# Side-chain replacements in a minibinder against a Francisella SDR family oxidoreductase

A binder at this site on a Francisella SDR family oxidoreductase meets several kinds of chemistry at once. A β-strand presents backbone hydrogen-bonding groups, the flanking helices present largely nonpolar side chains, and polar and charged groups lie beside the loop that follows the strand. The problem is to fit these surfaces with one 70-residue chain.

Target sequence: MANFGEFYYVINCAGVMYYQCIENRNYQEWMTTINTNVIGFTNLLYSVLPSLIKNKGMLINITSDAARQAFPGLAIYSGSKAFMEYTLRAIRLELIDKDVRIINIQPGNVATPLQNMSTDSEAVKKYASDDSDNFIQPQQIAETIIFAMNQPKNVAINEILIEPQKEPISG

Starting binder: SNIKEFLKFLEDDDDDDDVKFSNETYKNVMKEILKLMDDEPVAFVMFRGGKKYIFAFNKKEIKEVVEELK

This is the structural model for those sequences.
């Protein structure tokens, strides 16, 4: 039965990504990104935080390597993931005495099917990687999540940067 | 049921998630979560079409989801 009050683990995979040439000013995709990745994330925190504190639980988030390094073609997305990452870093410090662990998984390119998410085909051609055979598989992200969760209570794996070996960020 | 709603959501989900896990991946994750759980529920949060979806499962429900996923 779905019940919002008693969580020990919360796994947040919610988010959207659109490639955009900034000069095309795709306002709808900008707002969708903000409403999902920033506002939706903030509303999630509001909803689950009391339960996590009560149960000394764990919040696992899929952020992005874009939270660490801004990417051309992903300006609003990068900012939205940086918002998530930096907000979570502050919350982690505030909750030390509550025994809450906050885990941020920061993937690079993942082999995820896209259906009409990015409408700017020029931006996709210019900025999206065409090396999809080397992308991270979703199963590898799931294994990373499990590894971070499976630590004794005195150990917190706070951030994991995981990227295709050929596509590292510098930050 | 919460389980039926989740399974239906997985069949229809191609929209908005940064990372979309296959049914096999969810099965593997949930099997590992079962090893870690006592009785506290686990919540999965997903987003589709501008709406947030939260699916919470206790240990019995996780076992049932694992049995239902192909």
């Amino acid at each position: 039965m779905a019940n919002f009050g008693e969580f020990y683990y919360v796994i947040n995979c919610a988010g959207v990504m659109y490639y955009q040439c900034i000069e095309n000013r795709n306002y709808q995709e900008w707002m969708t990104t903000i409403n999902t990745n920033v506002i939706g994330f903030t509303n999630l925190l509001y909803s689950v935080l009391p339960s996590l504190i009560k149960n000394k639980g764990m919040l696992i988030n899929i952020t992005s390597d874009a939270a660490r390094q801004a990417f051309p073609g992903l300006a609003i997305y990068s900012g939205s993931k940086a918002f998530m990452e930096y907000t979570l870093r502050a919350i982690r410090l505030e909750l030390i005495d509550k025994d809450v662990r906050i885990i941020n998984i920061q993937p690079g390119n993942v082999a995820t099917p896209l259906q009409n998410m990015s409408t700017d085909s020029e931006a996709v051609k210019k900025y999206a990687s065409d090396d999809s055979d080397n992308f991270i598989q979703p199963q590898q992200i799931a294994e990373t999540i499990i590894f971070a969760m499976n630590q004794p209570k005195n150990v917190a794996i706070n951030e994991i940067l995981i990227e295709p070996q050929k596509e590292p960020i510098s930050g | 049921s919460n389980i039926k709603e989740f399974l239906k959501f997985l069949e229809d989900d191609d929209d908005d998630d940064d990372v979309k896990f296959s049914n096999e991946t969810y099965k593997n994750v949930m099997k590992e979560i079962l090893k870690l759980m006592d009785d506290e529920p686990v919540a999965f949060v997903m987003f589709r079409g501008g709406k947030k979806y939260i699916f919470a499962f206790n240990k019995k429900e996780i076992k049932e989801v694992v049995e239902e996923l192909k």

All structures and outcomes described here are computed, and none has been measured at the bench. In the starting model, the binder's first strand pairs with the target from Tyr8 to Cys13, and its second helix lies along target residues Gln139 to Asn150. Each mutant is made from, and compared with, the best design so far, called the template. Replacements always refer to binder residues.

## Mutant 1: Asp18Asn and Ala43Leu

Asp18, in a loop, forms a salt bridge with target Lys81 and a backbone hydrogen bond with target Gly15. Ala43, in the first strand, pairs with target Tyr9 and Ile11 and rests against target Phe7.

The mutant scores below the template and is dropped. No reliable pose emerges, so the cause is uncertain: asparagine removes the charge facing the lysine, and leucine may crowd the paired strands.

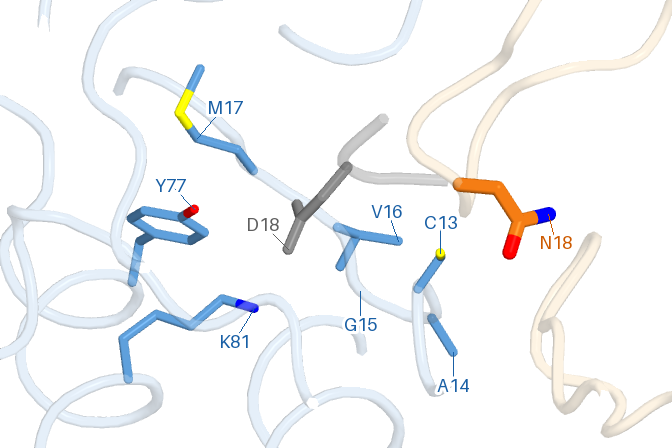
Asp18Asn laid onto the template pose, with the old side chain gray, the new one orange, and target residues including Gly15, Tyr77 and Lys81 blue. In every panel, a dashed line is a polar contact in that particular model; a bond that most other predictions lack is treated as absent in the text.

## Mutant 2: Phe21Lys and Glu40Leu

The loop residue Phe21 lies on target Pro138, Ile141 and Ala142, while Glu40, just ahead of the first strand, touches target Tyr8.

Together the replacements are predicted to be harmful, and the template stands. The binder cannot be placed with confidence. A charged amine on a nonpolar patch is a plausible cost, although Leu40 may contribute.

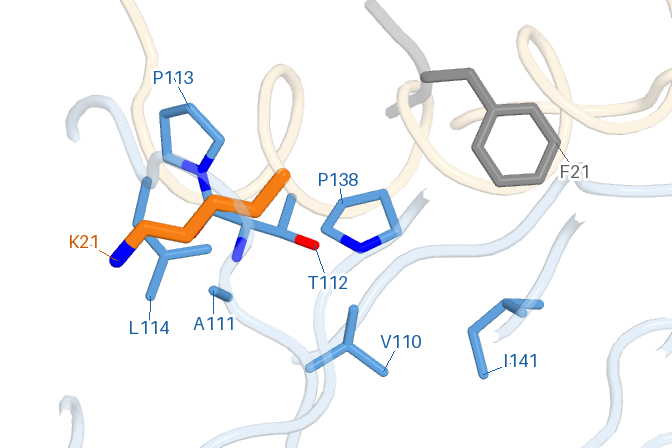
Phe21Lys laid onto the template pose, near target Val110, Thr112, Pro138 and Ile141.

## Mutant 3: Asn28Phe

Asn28, on the second helix, only grazes target Gln139.

This single replacement is expected to enhance affinity greatly, and the mutant becomes the template. The ring lies across target Ala142, Glu143 and Ile146, probably covering helix surface that the short amide leaves exposed. Elsewhere, binder Asp18 gains a hydrogen bond to target Tyr77, and binder Val29 loses contact with target Ala142.

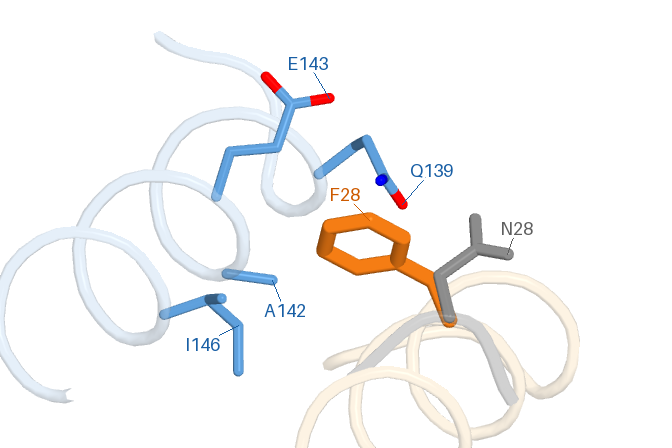
Asn28Phe with target Gln139, Ala142, Glu143 and Ile146.

## Mutant 4: Asp18Glu and Pro41Lys

Asp18 now engages target Gly15, Tyr77 and Lys81. Pro41 opens the first strand, touching target Glu6 and pairing with target Tyr8.

The pair is predicted to be harmless, with no clear gain, and is not kept. Glu18 preserves the bonds to target Tyr77 and Lys81 and reaches target Ile62. Lys41, which has the amide hydrogen that proline lacks, adds backbone bonds to target Glu6 and Tyr9. The contacts do not explain why these additions bring no benefit.

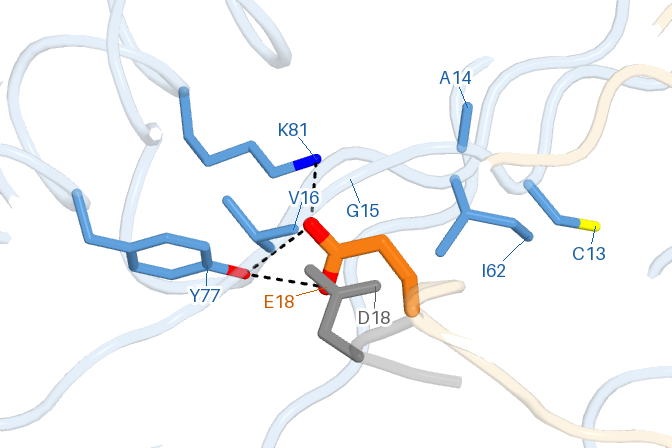
Asp18Glu with target Cys13, Gly15, Ile62, Tyr77 and Lys81.

## Mutant 5: Asp15Glu, Val45Lys and Phe47Gly

The loop residue Asp15 brushes target Met117. In the first strand, Val45 pairs with the target backbone and contacts target Asn12 and Leu44, and Phe47 covers target Ala14 and Thr36.

This mutant scores far below the template. Glu15 reaches target Pro113 and Lys45 keeps most of the pairing, but Gly47 makes almost no contact. Likely costs are a charge beside target Leu44, lost packing at position 47 and a more flexible strand.

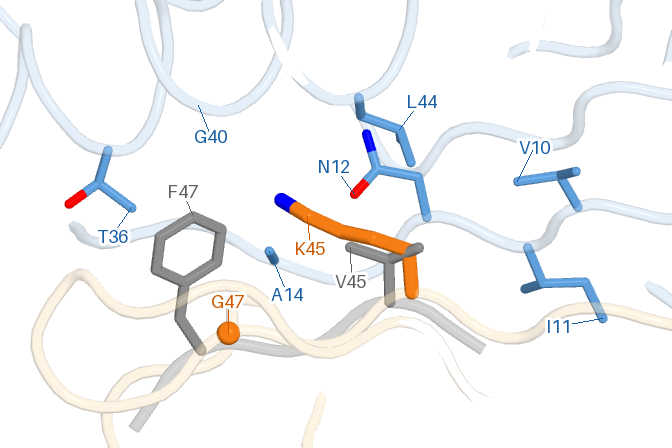
Val45Lys and Phe47Gly with target Asn12, Ala14, Thr36 and Leu44.

## Mutant 6: Ala43Gly and Phe44Gly

In the middle of the paired strand, Ala43 sits against target Phe7 and Val10, and Phe44 against target Ile11.

The double replacement is expected to reduce affinity sharply, and no dependable complex is obtained. Consecutive glycines presumably both remove nonpolar packing and make an extended backbone harder to hold.

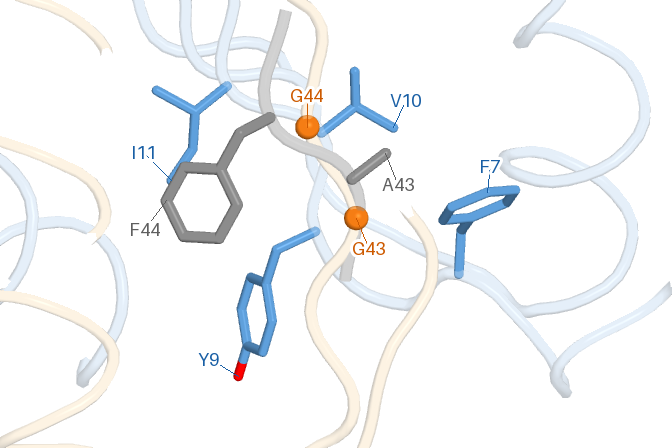
Ala43Gly and Phe44Gly with target Phe7, Tyr9, Val10 and Ile11.

## Mutant 7: Phe21Val, Glu32Gln and Ala43Ile

Phe21 spans target Pro138, Ile141, Ala142 and Ile145. Glu32, on the second helix, leans on target Ile146, and Ala43 faces target Phe7 and Val10.

The combination is predicted to be very harmful, and the binder's placement becomes uncertain. Valine may be too short for the patch that the ring covers, and isoleucine too bulky for the space at position 43. An effect of Gln32 cannot be excluded.

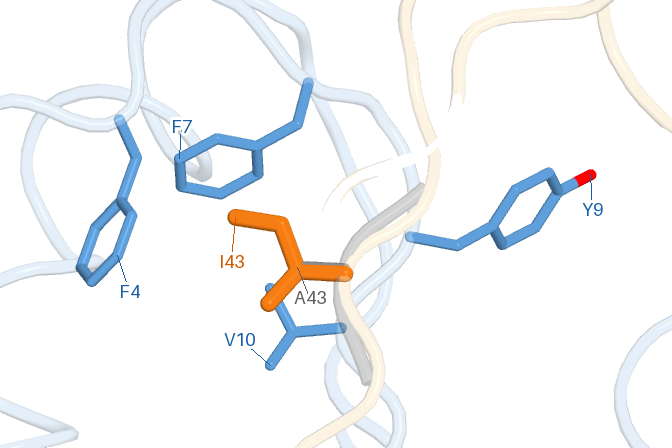
Ala43Ile with target Phe4, Phe7, Tyr9 and Val10.

## Mutant 8: Val19Leu and Lys20Ser

Both loop residues make only glancing contacts, Val19 with target Ile62, Val110 and Ile141, and Lys20 with target Thr112 and Pro138.

The mutant scores about level with the template, which is retained. Leu19 settles against target Ile62 and Ile141, and Ser20 against target Pro113. Binder Asp18, however, loses its hydrogen bonds to target Gly15 and Tyr77, so gains and losses within the loop may cancel.

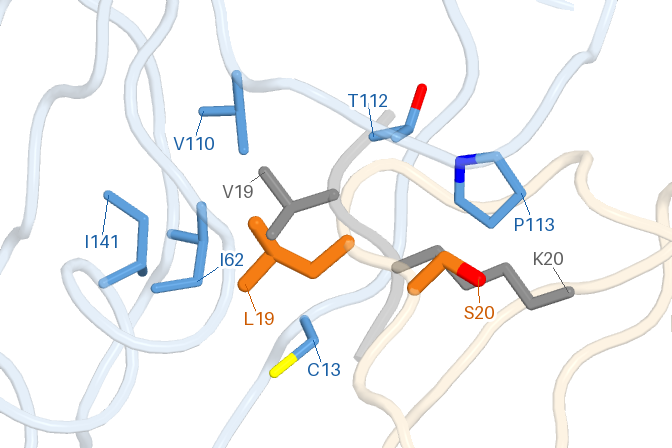
Val19Leu and Lys20Ser with target Ile62, Val110, Pro113 and Ile141.

## Mutant 9: Glu40Arg and Phe47Val

These residues lie at opposite ends of the first strand, Glu40 against target Tyr8 and Phe47 against target Ala14 and Thr36.

The pair is predicted to be helpful, and both enter the template. Arg40 keeps the tyrosine contact and hydrogen-bonds to the backbone of target Asn55, while Val47 retains both partners of the ring. The long hydrogen-bond donor may be responsible, or valine's preference for strands; this mutant cannot separate them.

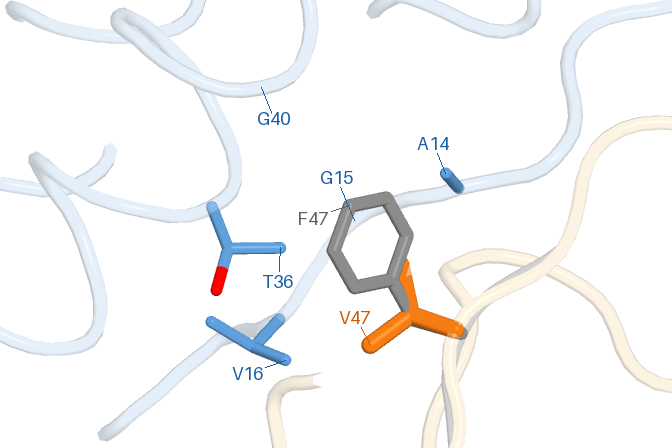
Phe47Val with target Ala14, Val16, Thr36 and Gly40.

## Mutant 10: Asp18Glu, Lys20Arg and Leu36Met

Asp18 bonds to the backbone of target Cys13 and Gly15 and to target Tyr77 and Lys81. Lys20 skims target Pro138, and Leu36, on the second helix, nestles among target Tyr9, Met149 and Asn150.

These replacements are expected to reduce affinity and are discarded. Glu18 keeps the salt bridge but loses the backbone bond to target Gly15, Arg20 meets target Thr112 and Pro113, and Met36 retains leucine's partners. These modest changes offer no clear explanation.

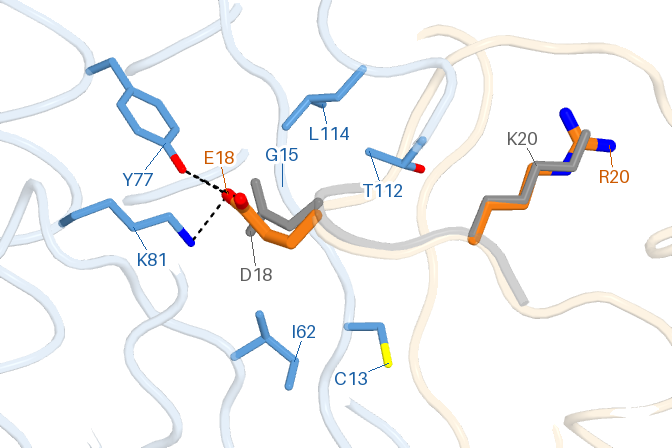
Asp18Glu and Lys20Arg with target Gly15, Tyr77, Lys81 and Thr112.

## Mutant 11: Ala56Val

Ala56, in the second strand, touches target Phe7.

Valine is predicted to be harmless but no better, so alanine stays. The larger side chain meets the same ring and nothing new, suggesting that there is room here but little to gain from it.

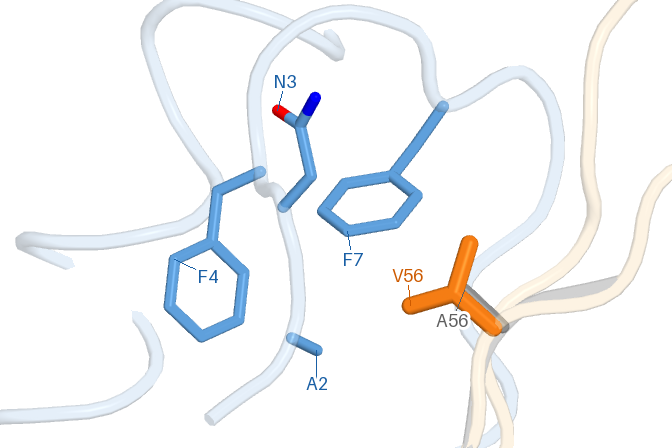
Ala56Val with target Ala2, Asn3, Phe4 and Phe7.

## Mutant 12: Asp18Glu, Pro41Lys and Val42Thr

Asp18 holds its polar network with target Cys13, Gly15, Tyr77 and Lys81. Pro41 contacts target Glu6 and Phe7 and pairs with target Tyr8, and its strand neighbor Val42 rests on target Tyr9.

The mutant scores above the template and replaces it. Glu18 bonds to target Gly15, Tyr77 and Lys81. Lys41 extends the backbone pairing and forms a salt bridge with target Glu6, while Thr42 keeps valine's contact. The added pairing and charge match may help, yet the first two replacements are neutral in mutant 4. The difference could lie in Thr42 or in the intervening change of template.

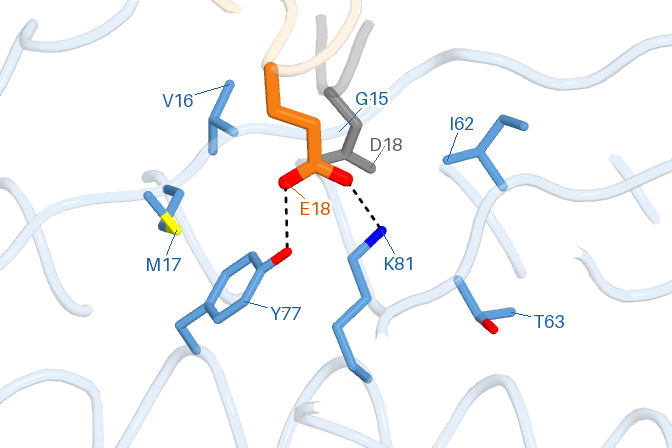
Asp18Glu with target Gly15, Ile62, Tyr77 and Lys81.

## Mutant 13: Leu36Phe and Lys52Leu

Leu36 contacts target Tyr9, Met149 and Asn150. Lys52, in the second strand, donates a hydrogen bond to the backbone of target Gly40.

Affinity is expected to be enhanced, and both replacements are carried forward. Phe36 presents a broader surface to the same partners, and Leu52 trades the hydrogen bond for packing against target Ala14 and Gly40. Nearby, binder Gly50 bonds to target Thr36 and binder Ile54 reaches target Leu44. Better nonpolar burial at either site is a likely reason.

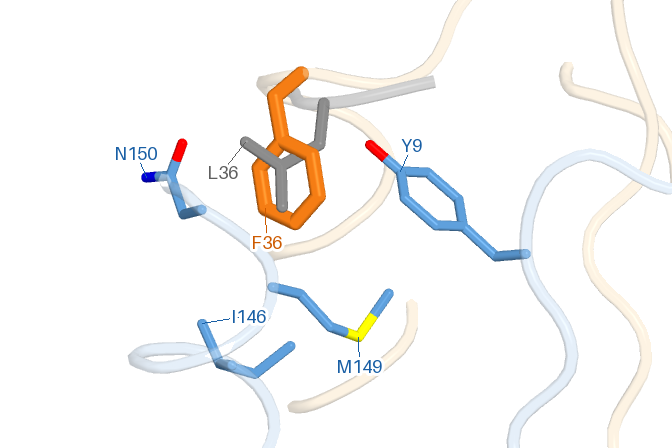
Leu36Phe with target Tyr9, Ile146, Met149 and Asn150.

## Mutant 14: Lys20Arg and Thr25Ile

Lys20 scarcely reaches target Pro138, whereas Thr25, on the second helix, hydrogen-bonds to target Gln139.

The result scores below the template. Arg20 remains peripheral, and Ile25 exchanges the glutamine for target Cys13, Pro138, Ile141 and Ala142. Binder Phe21 acquires new neighbors, and binder Glu18 loses its bonds to target Gly15 and Tyr77. The added packing apparently fails to repay the lost polar contacts.

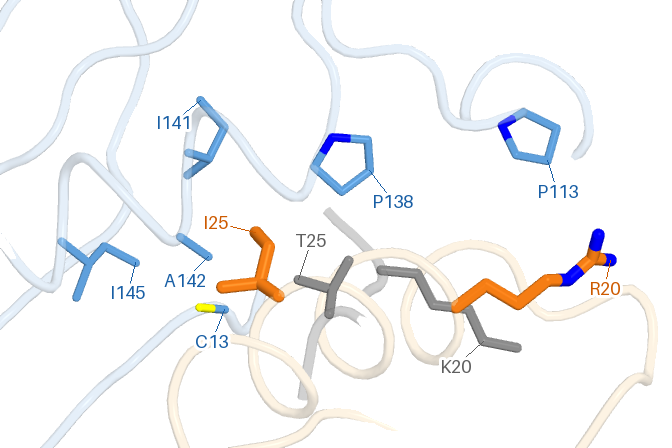
Thr25Ile and Lys20Arg, with the old binder laid onto the new pose, near target Cys13, Pro113, Pro138 and Ile141.

## Mutant 15: Asp17Pro and Phe36Met

The loop residue Asp17 lies loosely beside target Cys13 to Gly15, and Phe36 sits among target Tyr9, Met149 and Asn150.

Predicted affinity is essentially unchanged, and the template stands. Pro17 makes little contact, while Met36 keeps the ring's partners and adds target Ile146. Position 36 therefore seems not to require an aromatic side chain.

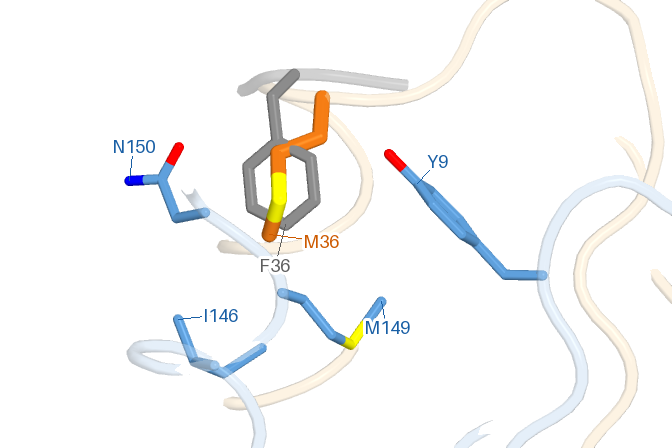
Phe36Met with target Tyr9, Ile146, Met149 and Asn150.

## Mutant 16: Glu18Ala, Phe28Met and Ala56Phe

Glu18 links target Gly15, Tyr77 and Lys81, Phe28 covers target Gln139, Ala142 and Glu143, and Ala56 touches target Phe7.

A large reduction in affinity is expected, and the binder shifts on the target. Ala18 now meets target Tyr18, Met28 moves to target Thr112, Pro113 and Pro138, and Phe56 contacts target Phe4 and Phe7. Binder Phe21 leaves target Cys13, Pro138 and Ile141. Removing the carboxylate and the ring may release two anchors, though bulk at position 56 could also drive the shift.

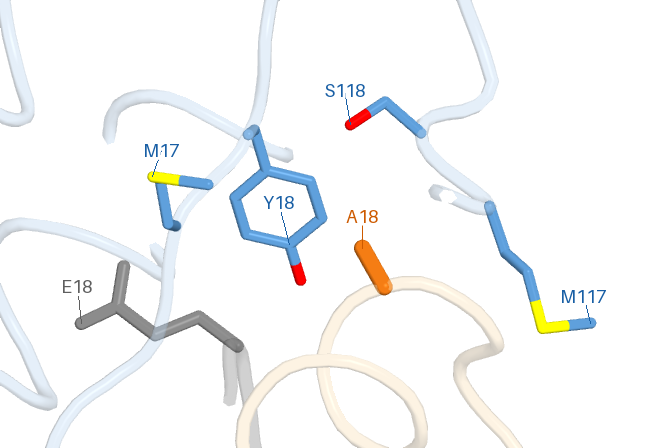
Glu18Ala, with the old binder laid onto the new pose, near target Met17, Tyr18, Met117 and Ser118.

## Mutant 17: Asp17Pro

Asp17, in light contact with target Cys13, Ala14 and Gly15, is here replaced alone.

The change is predicted to be harmless, without an advantage, and is not adopted. Pro17 only brushes target Gly15, Thr112 and Leu114, suggesting that the charge at this position contributes little.

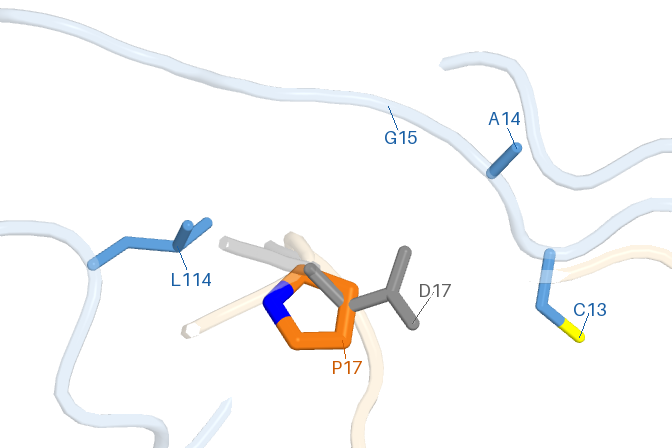
Asp17Pro with target Cys13, Ala14, Gly15 and Leu114.

## Mutant 18: Phe28Asp and Ala43Asn

Phe28 lies on target Gln139, Ala142 and Glu143, and Ala43 fits against target Phe7 and Val10.

The mutant scores far below the template and yields no trustworthy pose. Aspartate probably sacrifices packing while bringing a like charge close to target Glu143, and asparagine may force a polar amide into a tight nonpolar space.

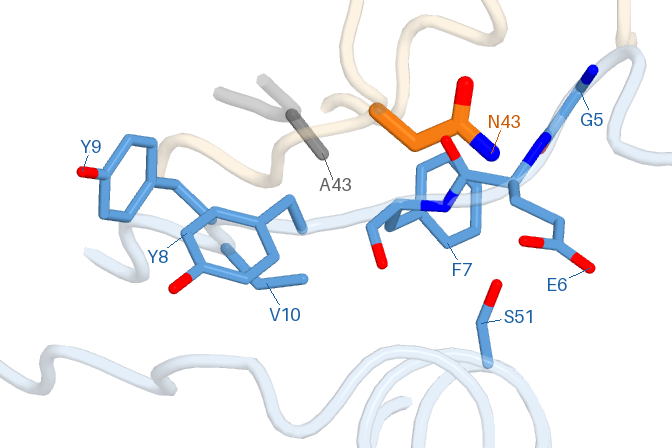
Ala43Asn laid onto the template pose, near target Phe7, Tyr8, Tyr9 and Val10.

## The final design and what the predictions favor

Mutant 13 is the best design overall. It carries Asp18Glu, Asn28Phe, Leu36Phe, Glu40Arg, Pro41Lys, Val42Thr, Phe47Val and Lys52Leu, scores far above the starting binder, and has a confidently predicted interface.

Final binder: SNIKEFLKFLEDDDDDDEVKFSNETYKFVMKEILKFMDDRKTAFVMVRGGKLYIFAFNKKEIKEVVEELK

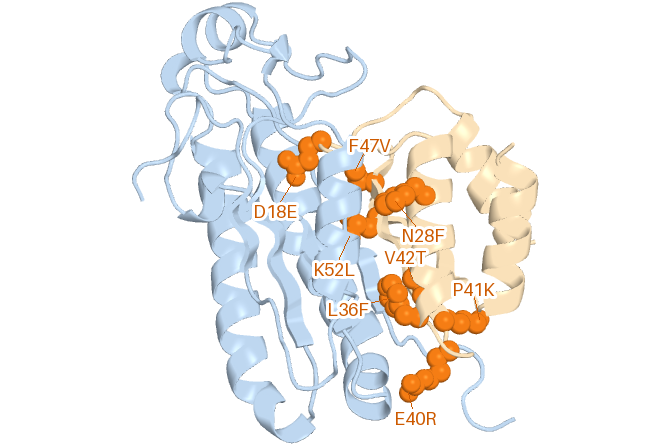
The final complex, with the target pale blue, the binder pale orange, and side chains that differ from the start as orange spheres.

The predictions favor a binder strand, residues 41 to 45, that pairs with the target backbone from Glu6 to Cys13, with alanine at 43 and nonpolar side chains at 44 and 45. Every mutant that replaces Ala43 loses a reliable pose, although each also carries other changes. Valine suffices at 47, and Arg40, Lys41, Thr42 and Leu52 belong to favorable combinations. Glycines in the paired strand and a charge at 45 are best avoided.

Against the target helix from Pro138 to Met149, the models favor large nonpolar side chains: phenylalanine at binder positions 21 and 28, and phenylalanine or methionine at 36. Phe28 provides the only gain traced to a single replacement. Charged or smaller residues at 21 and 28 appear only in poorer designs.

Finally, the predictions favor keeping the polar contacts, with aspartate or glutamate at binder position 18 facing target Tyr77 and Lys81, and threonine at 25 facing target Gln139. Binder positions 17, 19 and 56 tolerate some change, but extra packing that comes at the cost of the hydrogen bonds at position 18 brings no predicted benefit.